The target is a BolA-like protein from Chaetothyriales.

Target sequence: MAAPTDTAAEQTQSTTGITPDTLTSTLKSDPTLSPIHVDIQDISGGCGASFAALIVSDAFSGKSALQRNRMVNGILKKEISAVHAWTPRCVTGEQWEKMKGQGS

Starting binder: SMRAFMEKLLREVKENVKDPSKQREIGRKYGKEYKKYEEALAQPLYEIFEDNKEGQDAFLKGVKEQ

In silico complex, binder last:
């Protein structure tokens, strides 16, 4: 793997090829998850190495945080094995509505 | 205190990742505090367990027993 010390400003700067858009598309394509809302951010300064996500799906109903996380990671197994850090937050539609209504 | 708790829990889980009986004991030991931070702990715990669903299920069973 070449070091990124040269002036090569091409797609090859990203060692993973994974972006918030590719991750979002994969989640939305999964018929079991059928997410209501997906908000994924690259938290590695745009390097495509670390991501944080808010994933809203009623398929999470009745599942613990760890079970929800495993469900999402199963869908994204190939992608997240190639990234350095992946931090999903998995909530139901009801939980998301409460998050939006909890100001202050 | 959250950071200190999370580091302690994750270390014990990682040291015993291949021992479901130990994972169940760890779940019982930390279950109440774990529930306070379970969202933040979900991904680090997944990364420790990975394909070891048996260990994960044992840990969660211990948490429920608390």
């Amino acid at each position: 793997m070449a070091a990124p010390t040269d002036t090569a400003a091409e797609q090859t700067q990203s060692t993973t090829g994974i972006t918030p858009d590719t991750l979002t598309s994969t989640l939305k394509s999964d018929p079991t998850l059928s997410p209501i809302h997906v908000d994924i951010q690259d938290i590695s300064g745009g390097c495509g190495a670390s991501f944080a996500a808010l994933i809203v799906s009623d398929a999470f109903s009745g599942k613990s945080a760890l079970q929800r996380n495993r469900m999402v990671n199963g869908i994204l197994k190939k992608e997240i094995s190639a990234v350095h850090a992946w931090t999903p937050r998995c909530v139901t539609g009801e939980q998301w509505e409460k998050m939006k209504g909890q100001g202050s | 205190s959250m950071r200190a708790f999370m580091e302690k829990l994750l270390r014990e889980v990682k040291e015993n990742v291949k021992d479901p009986s130990k994972q169940r004991e760890i779940g019982r030991k930390y279950g109440k505090e774990y529930k306070k931070y379970e969202e933040a702990l979900a991904q680090p715990l997944y990364e420790i367990f990975e394909d070891n669903k048996e260990g994960q299920d044992a840990f969660l069973k211990g948490v429920k027993e608390q």

Nothing here was measured: the structures and all effects on binding are computed predictions.

The first step evaluates Gln43→Trp in the binder, which greatly hurts predicted binding. In the parent, the best design so far, this helix 2 glutamine hydrogen-bonds to the target's Asn69, Asn73 and Trp86 backbone and rests against Trp86 and Pro88. The variant has no reliable bound structure, perhaps because a bulky indole cannot reproduce the amide's bonds.

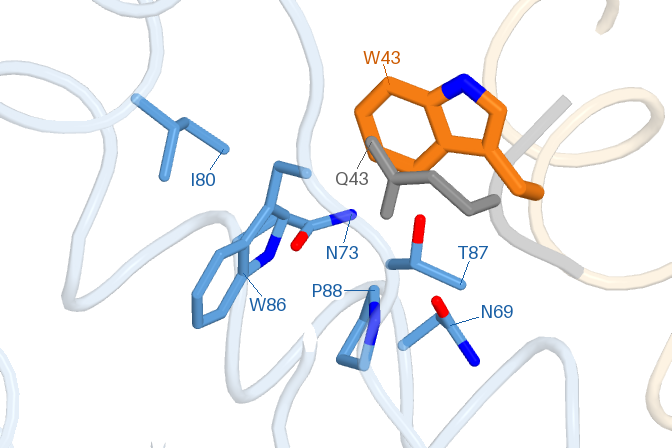
Gln43→Trp near target Asn69, Asn73, Trp86 and Pro88, with the old side chain gray, the new one orange and target residues blue. Here and below, any dashes link polar atoms that lie close in one sampled model; the description keeps to bonds found in a majority of the models.

If Tyr46→Phe + Phe49→Trp + Glu50→Leu + Asp51→Ser is applied, predicted binding falls steeply. The parent's Tyr46 lies against target Arg70 and Asn73, Phe49 grazes Arg70, Glu50 makes a backbone hydrogen bond with it, and Asp51 pairs with target Lys77. The variant cannot be placed reliably, and no single mutation can be blamed.

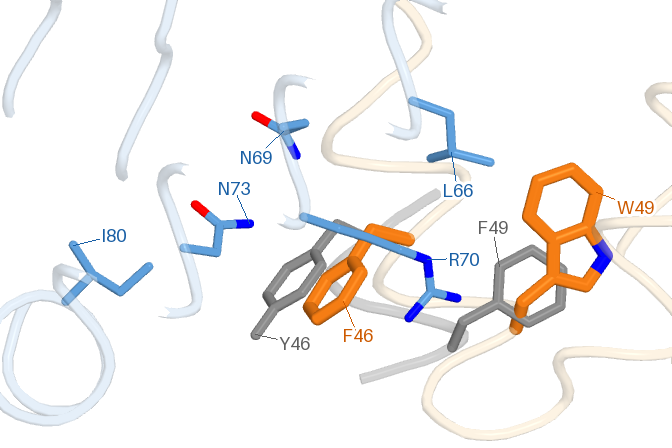
Tyr46→Phe + Phe49→Trp near target Leu66, Arg70 and Asn73.

According to the structural model, Tyr46→Phe + Leu60→Lys sharply decreases binding. It removes a hydroxyl from the ring beside target Arg70 and Asn73, and puts a charge where helix 3 meets target Leu66 and Gln67. Either could be costly, but the new geometry is uncertain.

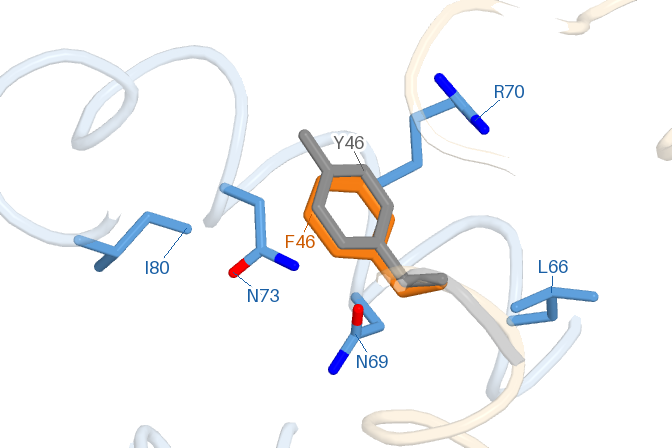
Tyr46→Phe, overlaid on the parent's pose, near target Arg70 and Asn73.

Relative to the parent, Glu38→Leu is expected to bind far worse. The binder's Glu38 rests on target Ala65, a nonpolar contact that leucine might seem able to keep. Yet no dependable complex emerges, and the contacts do not explain why.

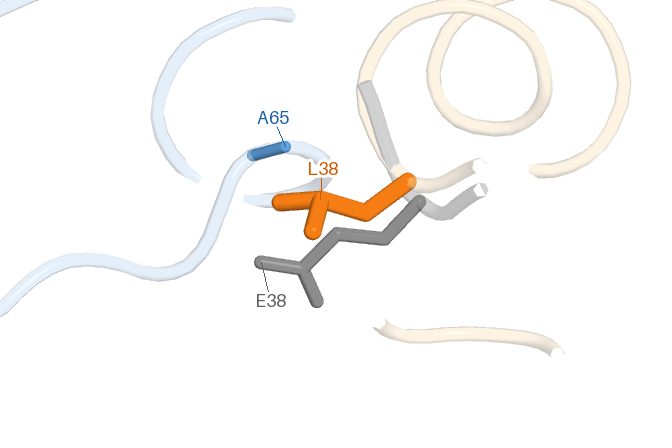
Glu38→Leu beside target Ala65.

The next step evaluates Gln56→Glu, which helps predicted binding. This helix 3 residue still lies against target Leu66 and Arg70, but its hydrogen bond to Arg70 becomes a salt bridge. Glutamate has nearly the shape of glutamine, so it probably adds charge attraction without disturbing the fit. The variant becomes the parent.

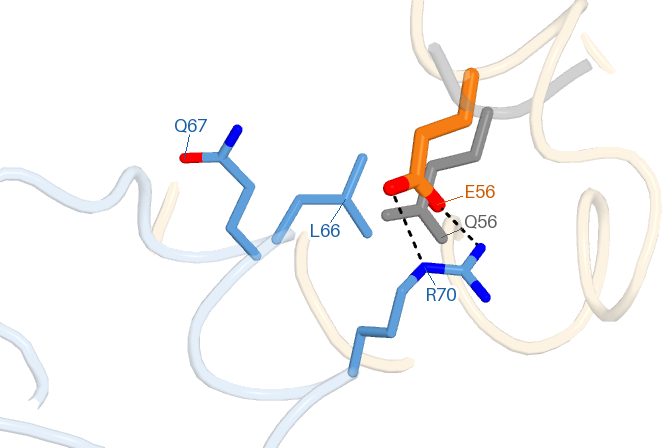
Gln56→Glu near target Leu66, Gln67 and Arg70.

If Gln23→Leu + Glu39→Phe is applied, predicted binding goes up. Binder position 23 makes no lasting target contact in either form. Glu39 only brushes target Ala65 and Arg89, whereas Phe39 settles onto Ala65 and Val91. Covering this nonpolar patch is a plausible source of the gain, though neither mutation is tested alone. Both are carried forward.

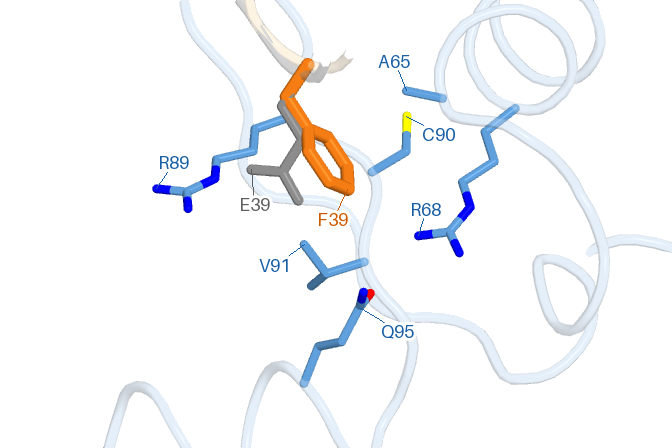
Glu39→Phe near target Ala65, Arg89 and Val91.

In the model, Phe39→Leu + Leu45→Met + Tyr46→Arg + Phe49→Tyr greatly decreases binding. The parent uses Phe39 against target Ala65 and Val91, Leu45 and Phe49 against Leu66, and Tyr46 against Arg70 and Asn73. The new arginine might repel target Arg70, but with four mutations and no trustworthy complex, the cause stays open.

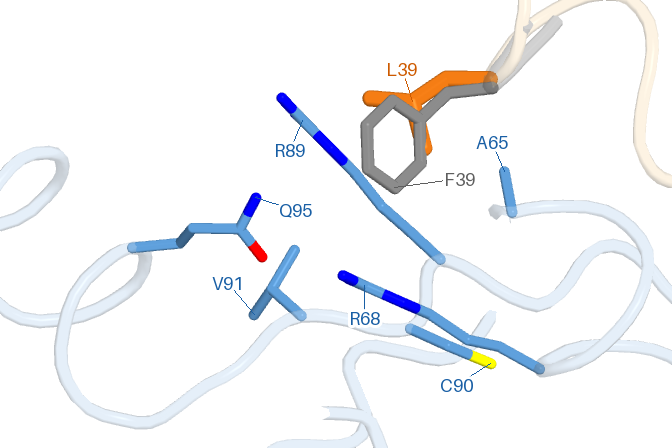
Phe39→Leu, overlaid on the parent's pose, near target Ala65 and Val91.

Compared with the parent, Arg11→Lys + Leu23→Ala + Phe39→Glu + Glu50→Pro is predicted to bind much worse. Binder positions 11 and 23 stay clear of the target, and Pro50 keeps the backbone hydrogen bond with target Arg70. However, Glu39 only skims target Ala65 and Arg89, and the binder's Phe49 loses its packing against Leu66. Reduced nonpolar contact is a likely contributor.

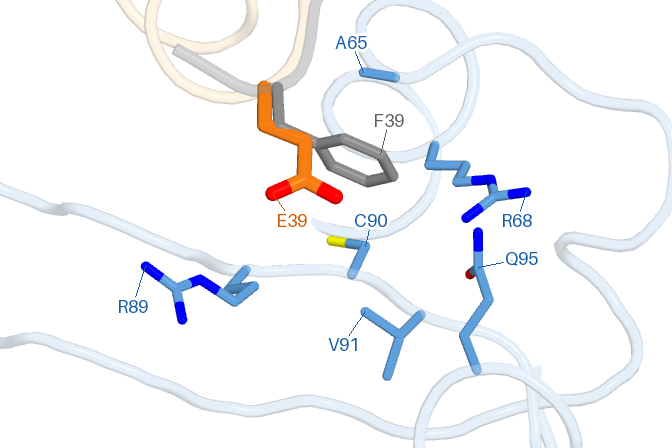
Phe39→Glu near target Ala65, Arg89 and Val91.

Binding is evaluated for Glu38→Ile + Leu60→Val, which is predicted to hurt it badly. In this parent, Glu38 hydrogen-bonds to the backbone of target Ala65, something an isoleucine side chain cannot do. Valine may also be too short to reach target Leu66 and Gln67 as leucine does. The variant's placement is too uncertain to confirm either idea.

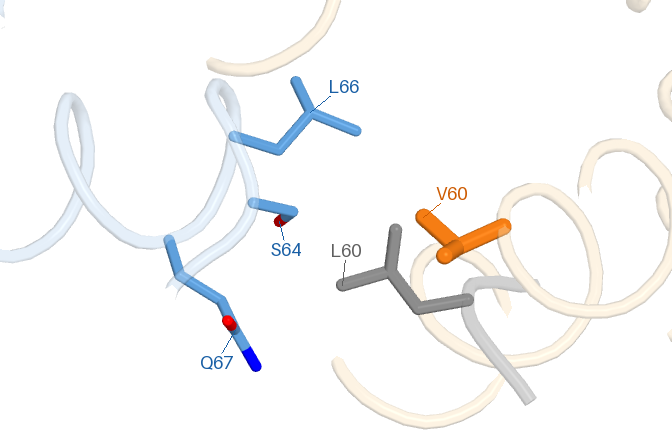
Leu60→Val near target Ser64, Leu66 and Gln67.

If the binder receives Tyr34→Trp + Gln43→Thr + Glu50→Asn + Glu56→Trp, predicted binding drops sharply. The parent's Tyr34 hardly reaches target Leu66, and Glu50 bonds through backbone. The likelier costs are losing Gln43, bonded to target Asn69 and Asn73, and Glu56, paired with target Arg70. No credible complex is available to separate them.

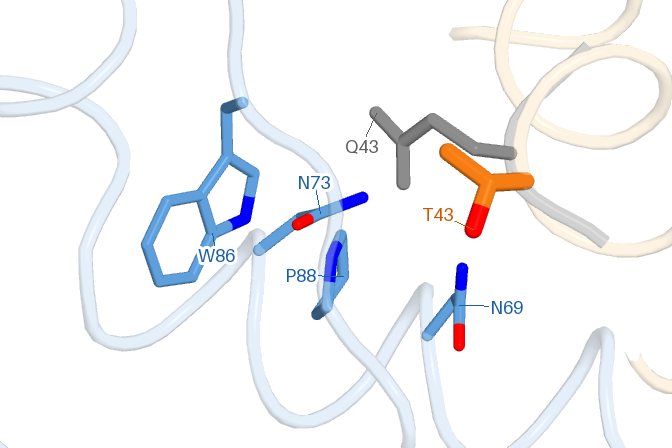
Gln43→Thr, overlaid on the parent's pose, near target Asn69, Asn73, Trp86 and Pro88.

According to the model, Ala42→Leu strongly decreases binding. The small alanine fits against target Ala65 and Asn69, while leucine contacts Ala65 and Leu66. Its binder neighbours suffer too: Phe39 loses target Ala65, and Gln43 loses both its bond to Asn69 and its contact with Pro88. The extra bulk appears to unseat this stretch of helix 2.

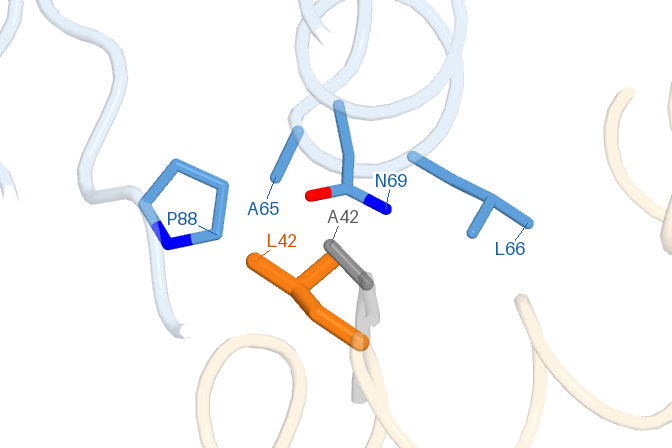
Ala42→Leu near target Ala65, Leu66, Asn69 and Pro88.

Relative to the parent, Gln43→Ser is expected to bind far more weakly. Serine keeps a hydrogen bond to target Asn69 but gives up the one to Asn73, along with the packing against Trp86 and Pro88. Polarity alone seems insufficient, since glutamine also offers the reach to engage both asparagines.

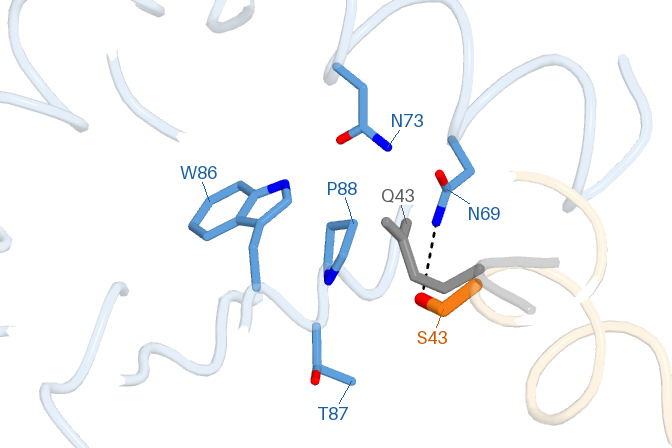
Gln43→Ser near target Asn69, Asn73, Trp86 and Pro88.

The following step evaluates Met2→Glu + Phe39→Glu + Gln43→Pro + Asp51→Lys, which severely hurts predicted binding. Binder positions 2 and 51 have no persistent target contact in this parent or the variant. Glu39 and Pro43 merely graze target Ala65 and Asn69, respectively, and the binder's Glu38 loses its bond to the Ala65 backbone. These losses probably matter, and proline may also distort the helix.

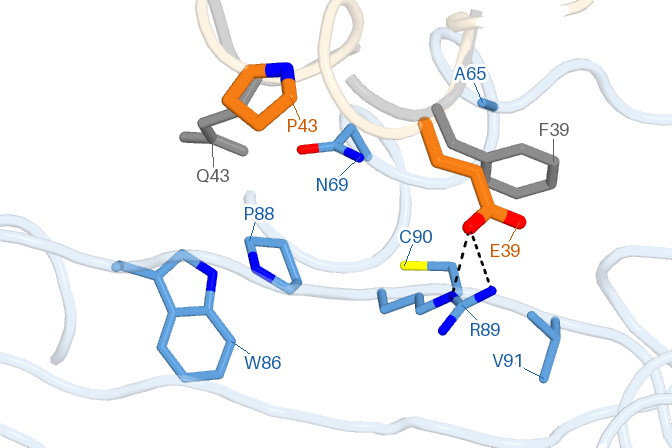
Phe39→Glu + Gln43→Pro near target Ala65, Asn69, Pro88 and Val91.

If Ala42→Arg + Leu60→Gln is applied, modelled binding goes down steeply. Arginine probably crowds the space that alanine occupies beside target Ala65 and Asn69, while glutamine offers a more polar partner than leucine to target Leu66. No convincing bound arrangement is found, and either mutation could be responsible.

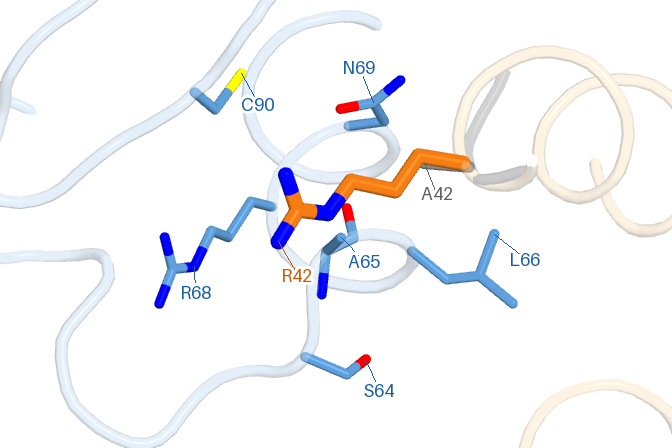
Ala42→Arg, overlaid on the parent's pose, near target Ala65, Leu66 and Asn69.

The model indicates that Lys18→Asp + Gln43→Asp greatly decreases binding. The binder's Lys18 sits in a loop without stable target contact, so suspicion falls on position 43. Aspartate is shorter than glutamine and lacks its hydrogen-bond donor, which may prevent it from bridging target Asn69 and Asn73. The variant's own contacts remain unresolved.

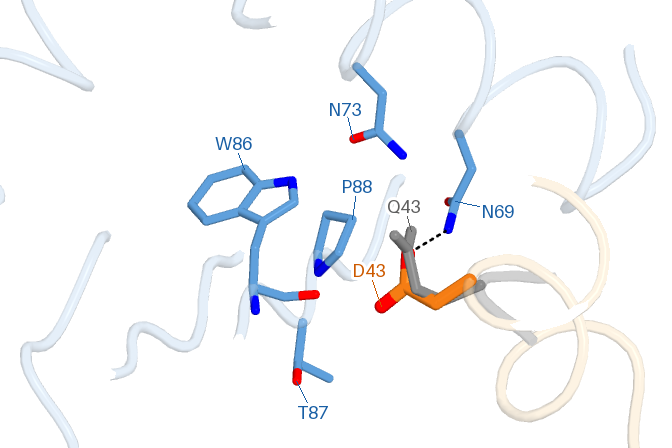
Gln43→Asp near target Asn69, Asn73, Trp86 and Pro88.

Against the parent, Lys14→Arg + Lys18→Asp + Phe39→Glu + Glu50→Pro is predicted to bind far worse. Binder positions 14 and 18 remain outside the interface. Position 39 trades its packing against target Ala65 and Val91 for a salt bridge with Arg89, while position 50 loses target Arg70 and Phe49 loses target Leu66. The new ion pair apparently cannot repay these losses.

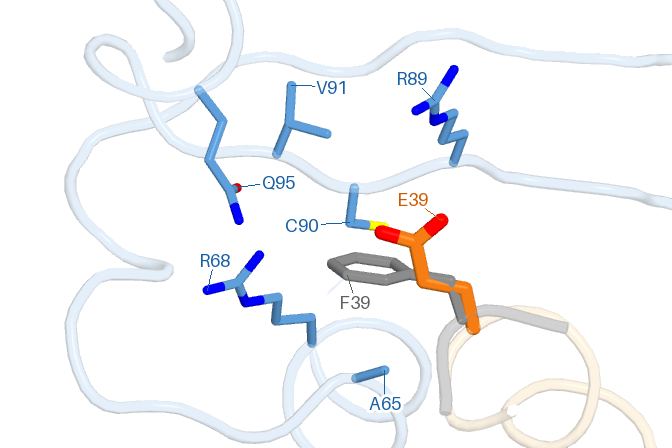
Phe39→Glu near target Ala65, Arg89 and Val91.

Binding is evaluated for Lys35→Arg + Phe49→Leu + Glu50→Lys + Asp51→Glu, which is predicted to help it. Binder position 49 exchanges packing against target Leu66 for a backbone hydrogen bond with target Arg70, and Lys50 retains its own backbone bond to that arginine. Positions 35 and 51 make no consistent contact before or after. Fuller engagement of Arg70 may explain the gain, but no mutation is isolated. All four are kept.

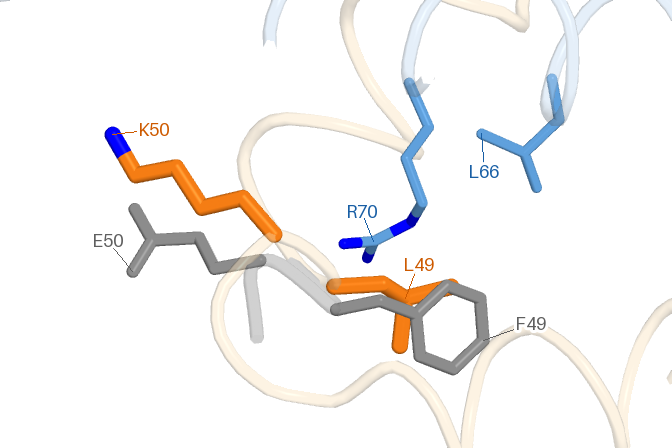
Phe49→Leu + Glu50→Lys near target Leu66 and Arg70.

The best design overall carries Gln23→Leu + Lys35→Arg + Glu39→Phe + Phe49→Leu + Glu50→Lys + Asp51→Glu + Gln56→Glu. It is predicted to bind far better than the starting binder, and its interface is modelled with confidence.

Final binder: SMRAFMEKLLREVKENVKDPSKLREIGRKYGKEYRKYEFALAQPLYEILKENKEGEDAFLKGVKEQ

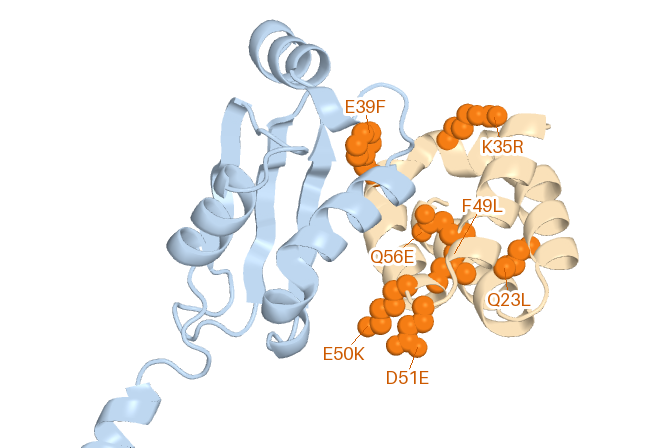
The whole final complex, with the target pale blue, the binder pale orange and side chains that differ from the start as orange spheres.

For this target, the predictions favor a binder whose helices 2 and 3 fit closely along the target helix bearing Ala65 through Asn73. At the centre, they favor glutamine at binder position 43, bridging target Asn69 and Asn73, and a small alanine at 42. Tryptophan or serine at 43 and leucine at 42 are each very costly alone. So is leucine at 38, where glutamate bonds to the target's Ala65 backbone.

Around target Arg70, the best-supported preference is glutamate at binder position 56. Backbone hydrogen bonds from positions 49 and 50 and packing from the binder's Tyr46 and Lys53 accompany that salt bridge.

Nonpolar surfaces appear to call for nonpolar partners: binder Phe39 over target Ala65 and Val91, and binder Leu45 and Leu60 against target Leu66, although this evidence comes from combined mutations. The predictions discourage adding bulk at 42, replacing the amide at 43, making 38 hydrophobic and, more tentatively, trading the packing at 39 or 60 for a charge.